# Nanobody against a molybdenum cofactor oxidoreductase dimerisation domain: interface notes

## The starting design and how it sits

The target is a bacterial molybdenum cofactor oxidoreductase dimerisation domain-containing protein; the sequence used may be one domain of it. The binder is a single-domain antibody (VHH) of 114 residues. Both chains are numbered sequentially from their first residue, not by an antibody scheme.

Target sequence: MHIATAWQVKSLITQPESSLEFSTGTPINVRGHAWAGENQIDKVMVSTDFGLQWQETRLIPPSNRYAWFHWEIELTLVNKGYYEIWARASDNTGAAQPFSQPWNPKGYLGNIIHRVPISIVT

Starting binder sequence: QVQLVESGGGLVQAGGSLRLSCAASGSSSEYILEGWYRQAPGKQRELVAAIIDGKTTKYADSVKGRFTLSRDNAKNTVYLQMNSLKPEDTAVYYCNVIDSDPYWGQGTQVTVSS

In silico complex, binder last:
Amino acid sequence: MHIATAWQVKSLITQPESSLEFSTGTPINVRGHAWAGENQIDKVMVSTDFGLQWQETRLIPPSNRYAWFHWEIELTLVNKGYYEIWARASDNTGAAQPFSQPWNPKGYLGNIIHRVPISIVT
Amino acid sequence: QVQLVESGGGLVQAGGSLRLSCAASGSSSEYILEGWYRQAPGKQRELVAAIIDGKTTKYADSVKGRFTLSRDNAKNTVYLQMNSLKPEDTAVYYCNVIDSDPYWGQGTQVTVSS
Repeated sequence: MHIATAWQVKSLITQPESSLEFSTGTPINVRGHAWAGENQIDKVMVSTDFGLQWQETRLIPPSNRYAWFHWEIELTLVNKGYYEIWARASDNTGAAQPFSQPWNPKGYLGNIIHRVPISIVT
Repeated sequence: QVQLVESGGGLVQAGGSLRLSCAASGSSSEYILEGWYRQAPGKQRELVAAIIDGKTTKYADSVKGRFTLSRDNAKNTVYLQMNSLKPEDTAVYYCNVIDSDPYWGQGTQVTVSS
């Protein structure tokens, strides 16, 4: 059993939905959840350029230690094209979500970054 | 740990061609991203072309139809074929691969004279 993966730092993007289209210059509200098990979330960062640059989101702490952190950021993209929103959380021990995970013989998926494709059209 | 060796840059006249190479060593050949970025003087680094999840190749609009990204699996090497080069393609070109961590090359200068 691989119970330890429930304790690893993780984040998910809850908005926008995958494959949505936006106009250039239109604000995009990006929101999600994050958790670090018994550790504390330090920050959630987002990238729209495949990990080249990262922006810090606003964290909204939960009302109790077992609930999720919420996070949000507003993004504006000025060039047409294909993008992915990447979200990466880190905790107070310095651990951060990996970009990919090696094959796991136990069949568990790890806590890799969450990636949501979007397009800027018009 | 992944080591990247870039080659193929140089000086070329407008309308000419160059082929950049990026050989990767020291890790698996299964990357979530592999490709090329560039940075012109005074500008931010930007995506030129990348193979995403080994399936989808994306190009910057400014290079579509002129640049082709390809891969030689036996050599664990990606190539950027740059045709119909323009002075605005002048930049330092950086190889990037991402497996569990991102890795960058040292950069290779491409200069296109008019």

Structures and changes in binding alike are a computational model's predictions, not observations.

In the modelled complex, the binder covered a largely aromatic patch. Target residues Y82, E84, W86 and R115 lie in strands; D49 to Q53 and F99 to P102 lie in loops. Binder L33 (CDR1), L47 (framework) and I52 (CDR2) met target F50, and I52 also reached Y82, as did K58. D53 formed a salt bridge with target R115. In CDR3, I98 lay on W86, P102 lay on F99, and D99 and S100 hydrogen-bonded through their backbones to the 99-100 stretch of the target. Framework Y37, R45 and W104 closed over L52.

Each mutant below was built on the incumbent, the best design so far, and compared with it.

## CDR2, facing F50 and Y82

The first mutant combined I52→H in CDR2 with I98→Y in CDR3. I52 had rested against target F50 and Y82, and I98 against W86. For the binder in complex with the target, the double mutant was predicted to be a strongly affinity-reducing change, and the incumbent stayed. The model could not place either new side chain with confidence, so there are no new contacts to read. Polar histidine may suit the greasy F50/Y82 site poorly, but the pair was not separated.

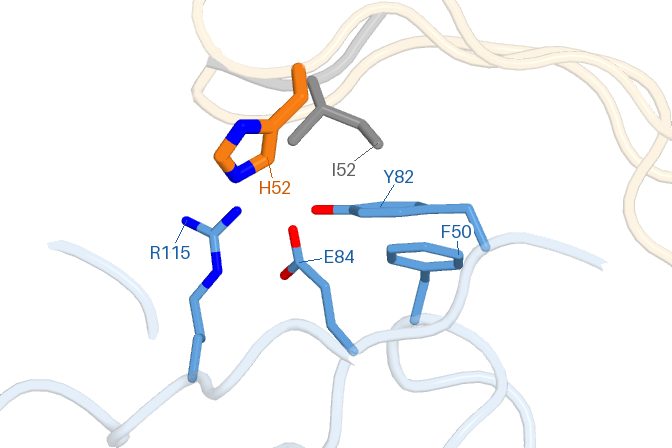
I52→H, with the old side chain in gray, the new one in orange and target residues F50, Y82, E84 and R115 in blue, laid onto the earlier design's pose. These views use one predicted model apiece and draw its polar contacts as dashes; only those that persist from model to model count as bonds in the text.

The next mutation was T56→K, also in CDR2, where the threonine had no steady contact with the target. The complex between the target and this mutant was predicted to bind more tightly than the incumbent, so K56 was carried forward. The lysine lay along target Y82, and D99 gained a backbone-to-backbone hydrogen bond with target S100. The likely reason is reach: a longer side chain can cover a ring that threonine could not.

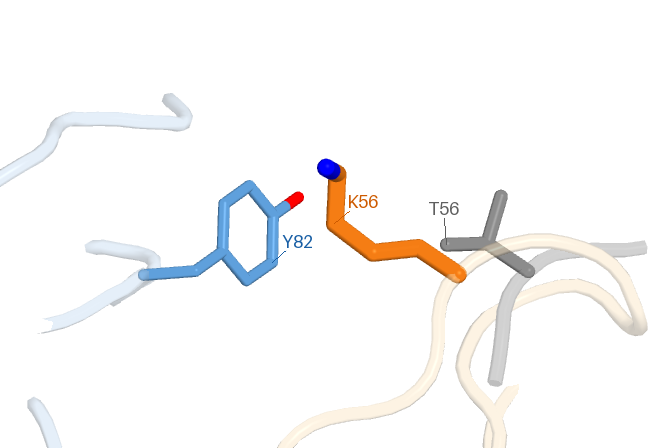
T56→K beside target residue Y82.

## The CDR3 tip, facing W86 and the 98-102 loop

I98→V was made together with D101→L. By now I98 touched both W86 and F99 of the target, while D101 only grazed F99. With both mutations in place, the incumbent was predicted to remain the better binder, and it was kept. V98 held F99 but lost W86, and L101 still made only slight contact. Valine's smaller side chain may leave W86 less well covered, though the D101 change could also have contributed.

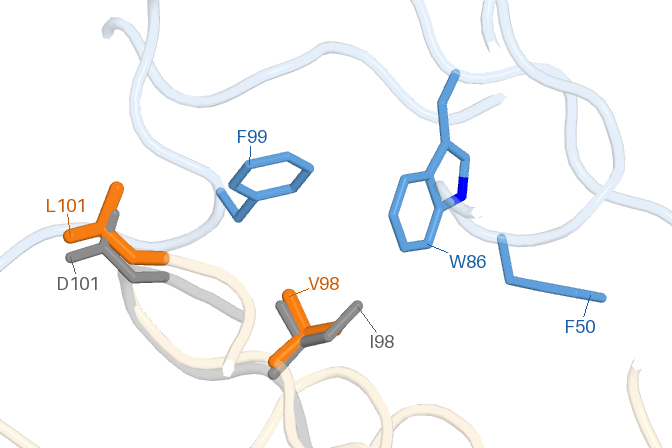
I98→V and D101→L near target residues F50, W86 and F99.

I98→F was then paired with D99→N. I98 again bridged W86 and F99, and the backbone of D99 made hydrogen bonds to target S100. Where both mutations were made, predicted affinity fell by a large margin, and neither was kept. F98 still met W86 and F99, but N99 lost its hydrogen bonds and only brushed F99 and S100. That loss may account for much of the drop, although the phenylalanine cannot be cleared by this mutant.

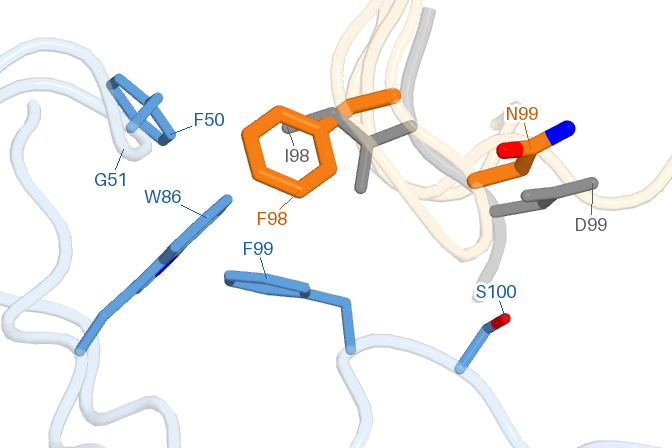
I98→F and D99→N near target residues F50, G51, W86, F99 and S100.

S100→W changed the neighbouring CDR3 residue, whose backbone bonded to the backbone of target F99 and also to target S100. The mutation was predicted to render the binder less potent, and the incumbent stood. W100 gained contact with target P102 and kept the bond to S100, but lost the one to F99. The bulky tryptophan may have gained its new surface at the expense of the backbone fit.

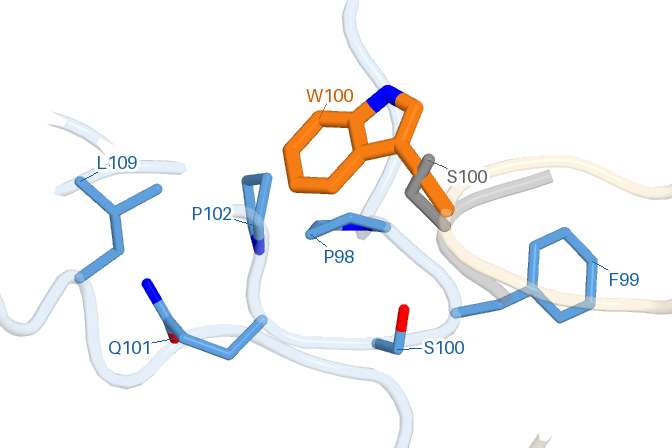
S100→W near target residues P98, F99, S100, Q101, P102 and L109.

D99→S replaced the aspartate alone, with its backbone hydrogen bonds to target S100. The mutant was modelled as a strongly affinity-reducing change and was dropped. No reliable placement was found for S99. Because the aspartate's listed bonds came from its backbone, which serine also has, the contacts do not explain the size of the loss.

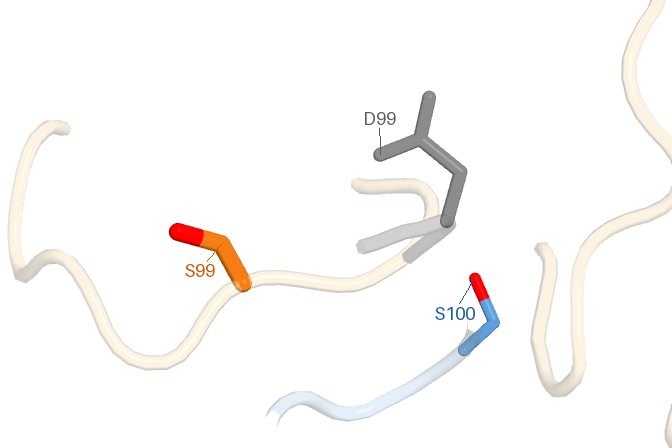
D99→S near target residue S100, laid onto the earlier design's pose.

I98→M tested another greasy side chain where isoleucine touched W86 and F99. The complex with this mutant was predicted to bind less tightly than the incumbent, so I98 remained. M98 touched the same two target residues, so the contact list gives no reason. Methionine's more flexible chain may simply fill the site less well than branched isoleucine.

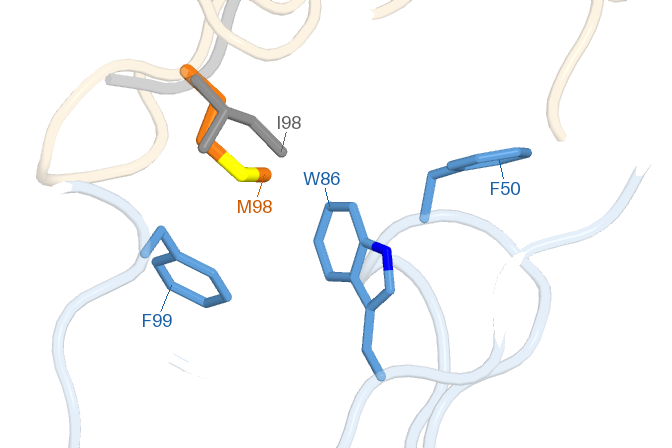
I98→M near target residues F50, W86 and F99.

D99→N returned, this time with S100→Y. Both original residues held the target's 99-100 stretch through backbone hydrogen bonds. With this pair, the incumbent was predicted to be outperformed, and N99 and Y100 were both carried forward. The backbone bonds survived, Y100 spread over target S100, Q101 and P102, and I32 in CDR1 gained contact with W86. A plausible reason is that tyrosine adds aromatic surface without costing the backbone bonds, but the share owed to N99 is unknown.

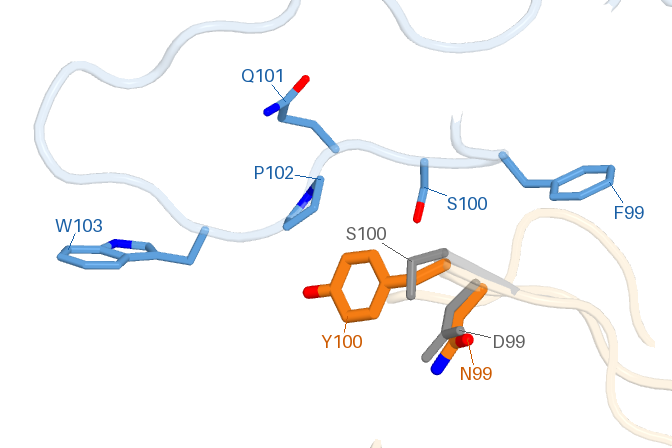
D99→N and S100→Y near target residues F99, S100, Q101, P102 and W103.

## CDR1 and CDR2, across the strands

I32→L in CDR1 was combined with K58→R in CDR2. I32 touched target W86, F99 and R115; K58 lay on F50 and its side chain hydrogen-bonded to the backbone of Y82. Where both were made, predicted affinity dropped heavily, and the incumbent was retained. L32 kept all its contacts, whereas R58 touched only Y82. I52 also lost Y82, and Y100 lost its backbone bond to S100. The lost contacts of K58 are a likely part of the cause, but the mutations were not tested apart.

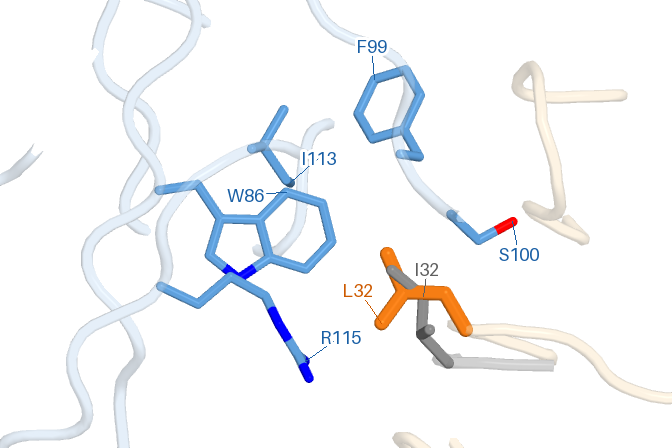
I32→L near target residues W86, F99, S100, I113 and R115.

K56→I revisited the CDR2 lysine lying on target Y82. The mutation was predicted to render the binder neither more nor less potent, and K56 was kept. I56 covered Y82 as well. This suggests that contact with the ring matters here more than the positive charge.

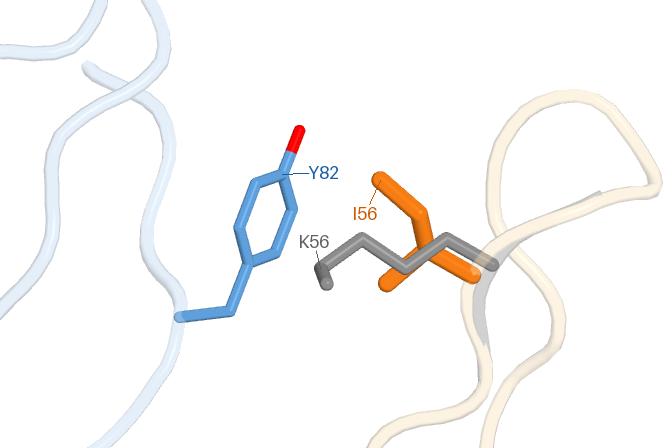
K56→I beside target residue Y82.

I32→A cut back the CDR1 isoleucine that touched W86, F99 and R115. For the binder in complex with the target, this was predicted to be a strongly affinity-reducing change, and I32 stayed. A32 could not be placed with confidence. Alanine is probably too small to fill the space isoleucine had occupied.

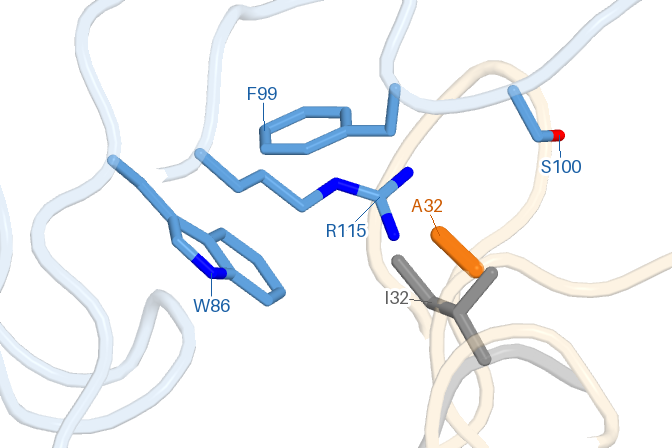
I32→A near target residues W86, F99, S100 and R115.

K58→I replaced the CDR2 lysine that lay on F50 and hydrogen-bonded to the backbone of Y82. The complex with this mutant was predicted to bind more tightly than the incumbent, and I58 was carried forward. The hydrogen bond went, but I58 lay against both F50 and Y82. A greasy side chain probably suits two aromatic neighbours better than a charged one.

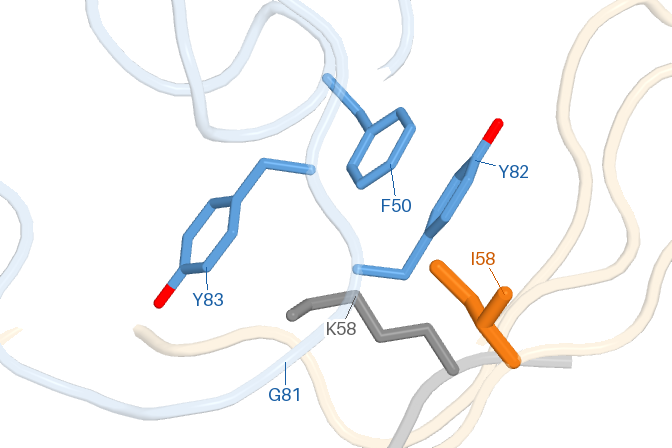
K58→I near target residues F50, G81, Y82 and Y83.

## CDR3 positions 99 and 100

N99→G was paired with Y100→S. Both residues made backbone hydrogen bonds to target S100, and the Y100 ring touched P98 and P102. With both mutations, the incumbent was predicted to remain the better binder, and it was kept. G99 held its bond, but S100 of the binder only skimmed target F99, and I52 lost Y82. Losing the tyrosine's aromatic surface is the likely cause, with glycine's part unresolved.

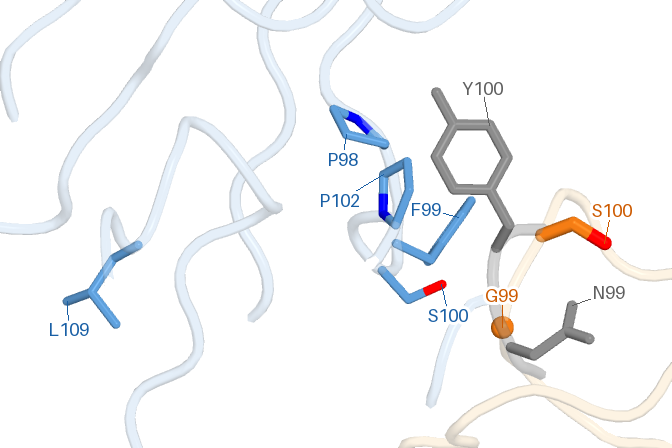
N99→G and Y100→S near target residues P98, F99, S100, P102 and L109.

## CDR1 and its neighbours

L33→F in CDR1 came with I52→L in CDR2. L33 lay on target F50, and I52 on F50 and Y82. Where the two were made together, predicted affinity climbed, and both were carried forward. F33 and L52 touched the same target residues as before, so the contact list does not explain the gain. The larger aromatic ring at 33 may cover F50 better, but neither mutation was isolated.

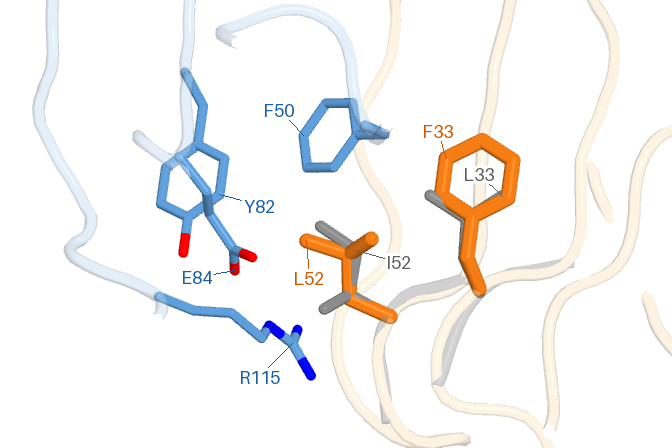
L33→F and I52→L near target residues F50, Y82, E84 and R115.

Y31→F in CDR1 and T57→I in CDR2 followed, at two positions with no steady target contact. Together they were predicted to leave the binder's potency unchanged, and neither was adopted. The new residues also made no steady contact, which fits the flat result.

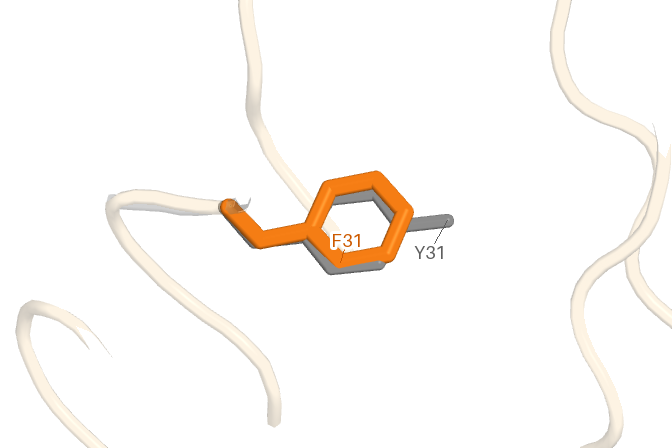
Y31→F, with no target residue close enough to be drawn.

I32→Q put a polar side chain where isoleucine lay on W86 and F99. The mutant was predicted to be an affinity-reducing change, and I32 stayed. Q32 lost W86 and made only light contact with F99, S100 and R115. An uncharged but polar side chain is probably a poor match for this aromatic site.

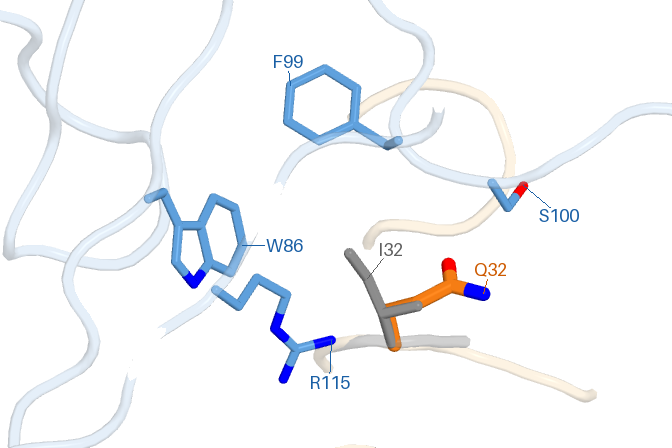
I32→Q near target residues W86, F99, S100 and R115.

I98→F was now made alone, again replacing the isoleucine that touched W86 and F99. The complex with this mutant was predicted to bind less tightly than the incumbent, so I98 stayed. F98 kept both contacts, but binder P102 lost its hold on F99. The larger ring may have disturbed its neighbour.

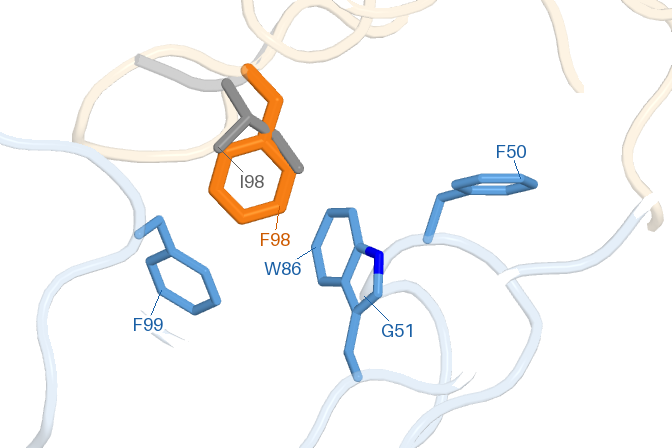
I98→F near target residues F50, G51, W86 and F99.

## The final design

The best design was therefore the one carrying L33→F, I52→L, T56→K, K58→I, D99→N and S100→Y. It was predicted to bind far better than the starting design, with a confidently modelled interface.

Final binder sequence: QVQLVESGGGLVQAGGSLRLSCAASGSSSEYIFEGWYRQAPGKQRELVAAILDGKKTIYADSVKGRFTLSRDNAKNTVYLQMNSLKPEDTAVYYCNVINYDPYWGQGTQVTVSS

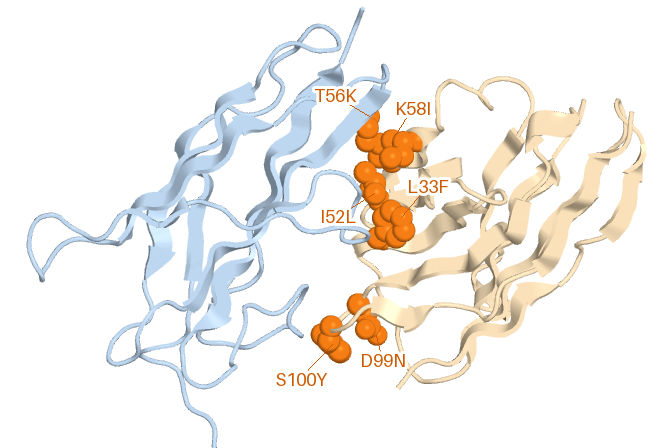
The whole final complex, with the target in pale blue, the binder in pale orange and the side chains that differ from the start as orange spheres.

## What this target wants from a binder

The predictions favor a greasy, well-filled surface against the target's aromatic residues. Isoleucine at 32 and 98 should stay, facing W86 and F99. At 32, alanine and glutamine both lost; leucine was tried only alongside K58→R. At 98, methionine and phenylalanine each lost alone, and valine and tyrosine lost in pairs, so matching the contacts is not enough.

Around F50 and Y82, the predictions favor isoleucine at 58, and phenylalanine at 33 with leucine at 52, tested only as a pair. Position 56 wants a side chain long enough to cover Y82, charged or not.

At the CDR3 tip, the backbone bonds to the 99-100 stretch look worth protecting. Tyrosine at 100 was favored together with asparagine at 99, while tryptophan at 100 and serine at 99 were not. Asparagine's own value remains uncertain, since it also appeared in a losing pair. The salt bridge from D53 to R115 persisted in the final model, but no mutation tested it.

The predictions advise against small or polar side chains at 32, and against trading backbone contacts at the tip for bulk.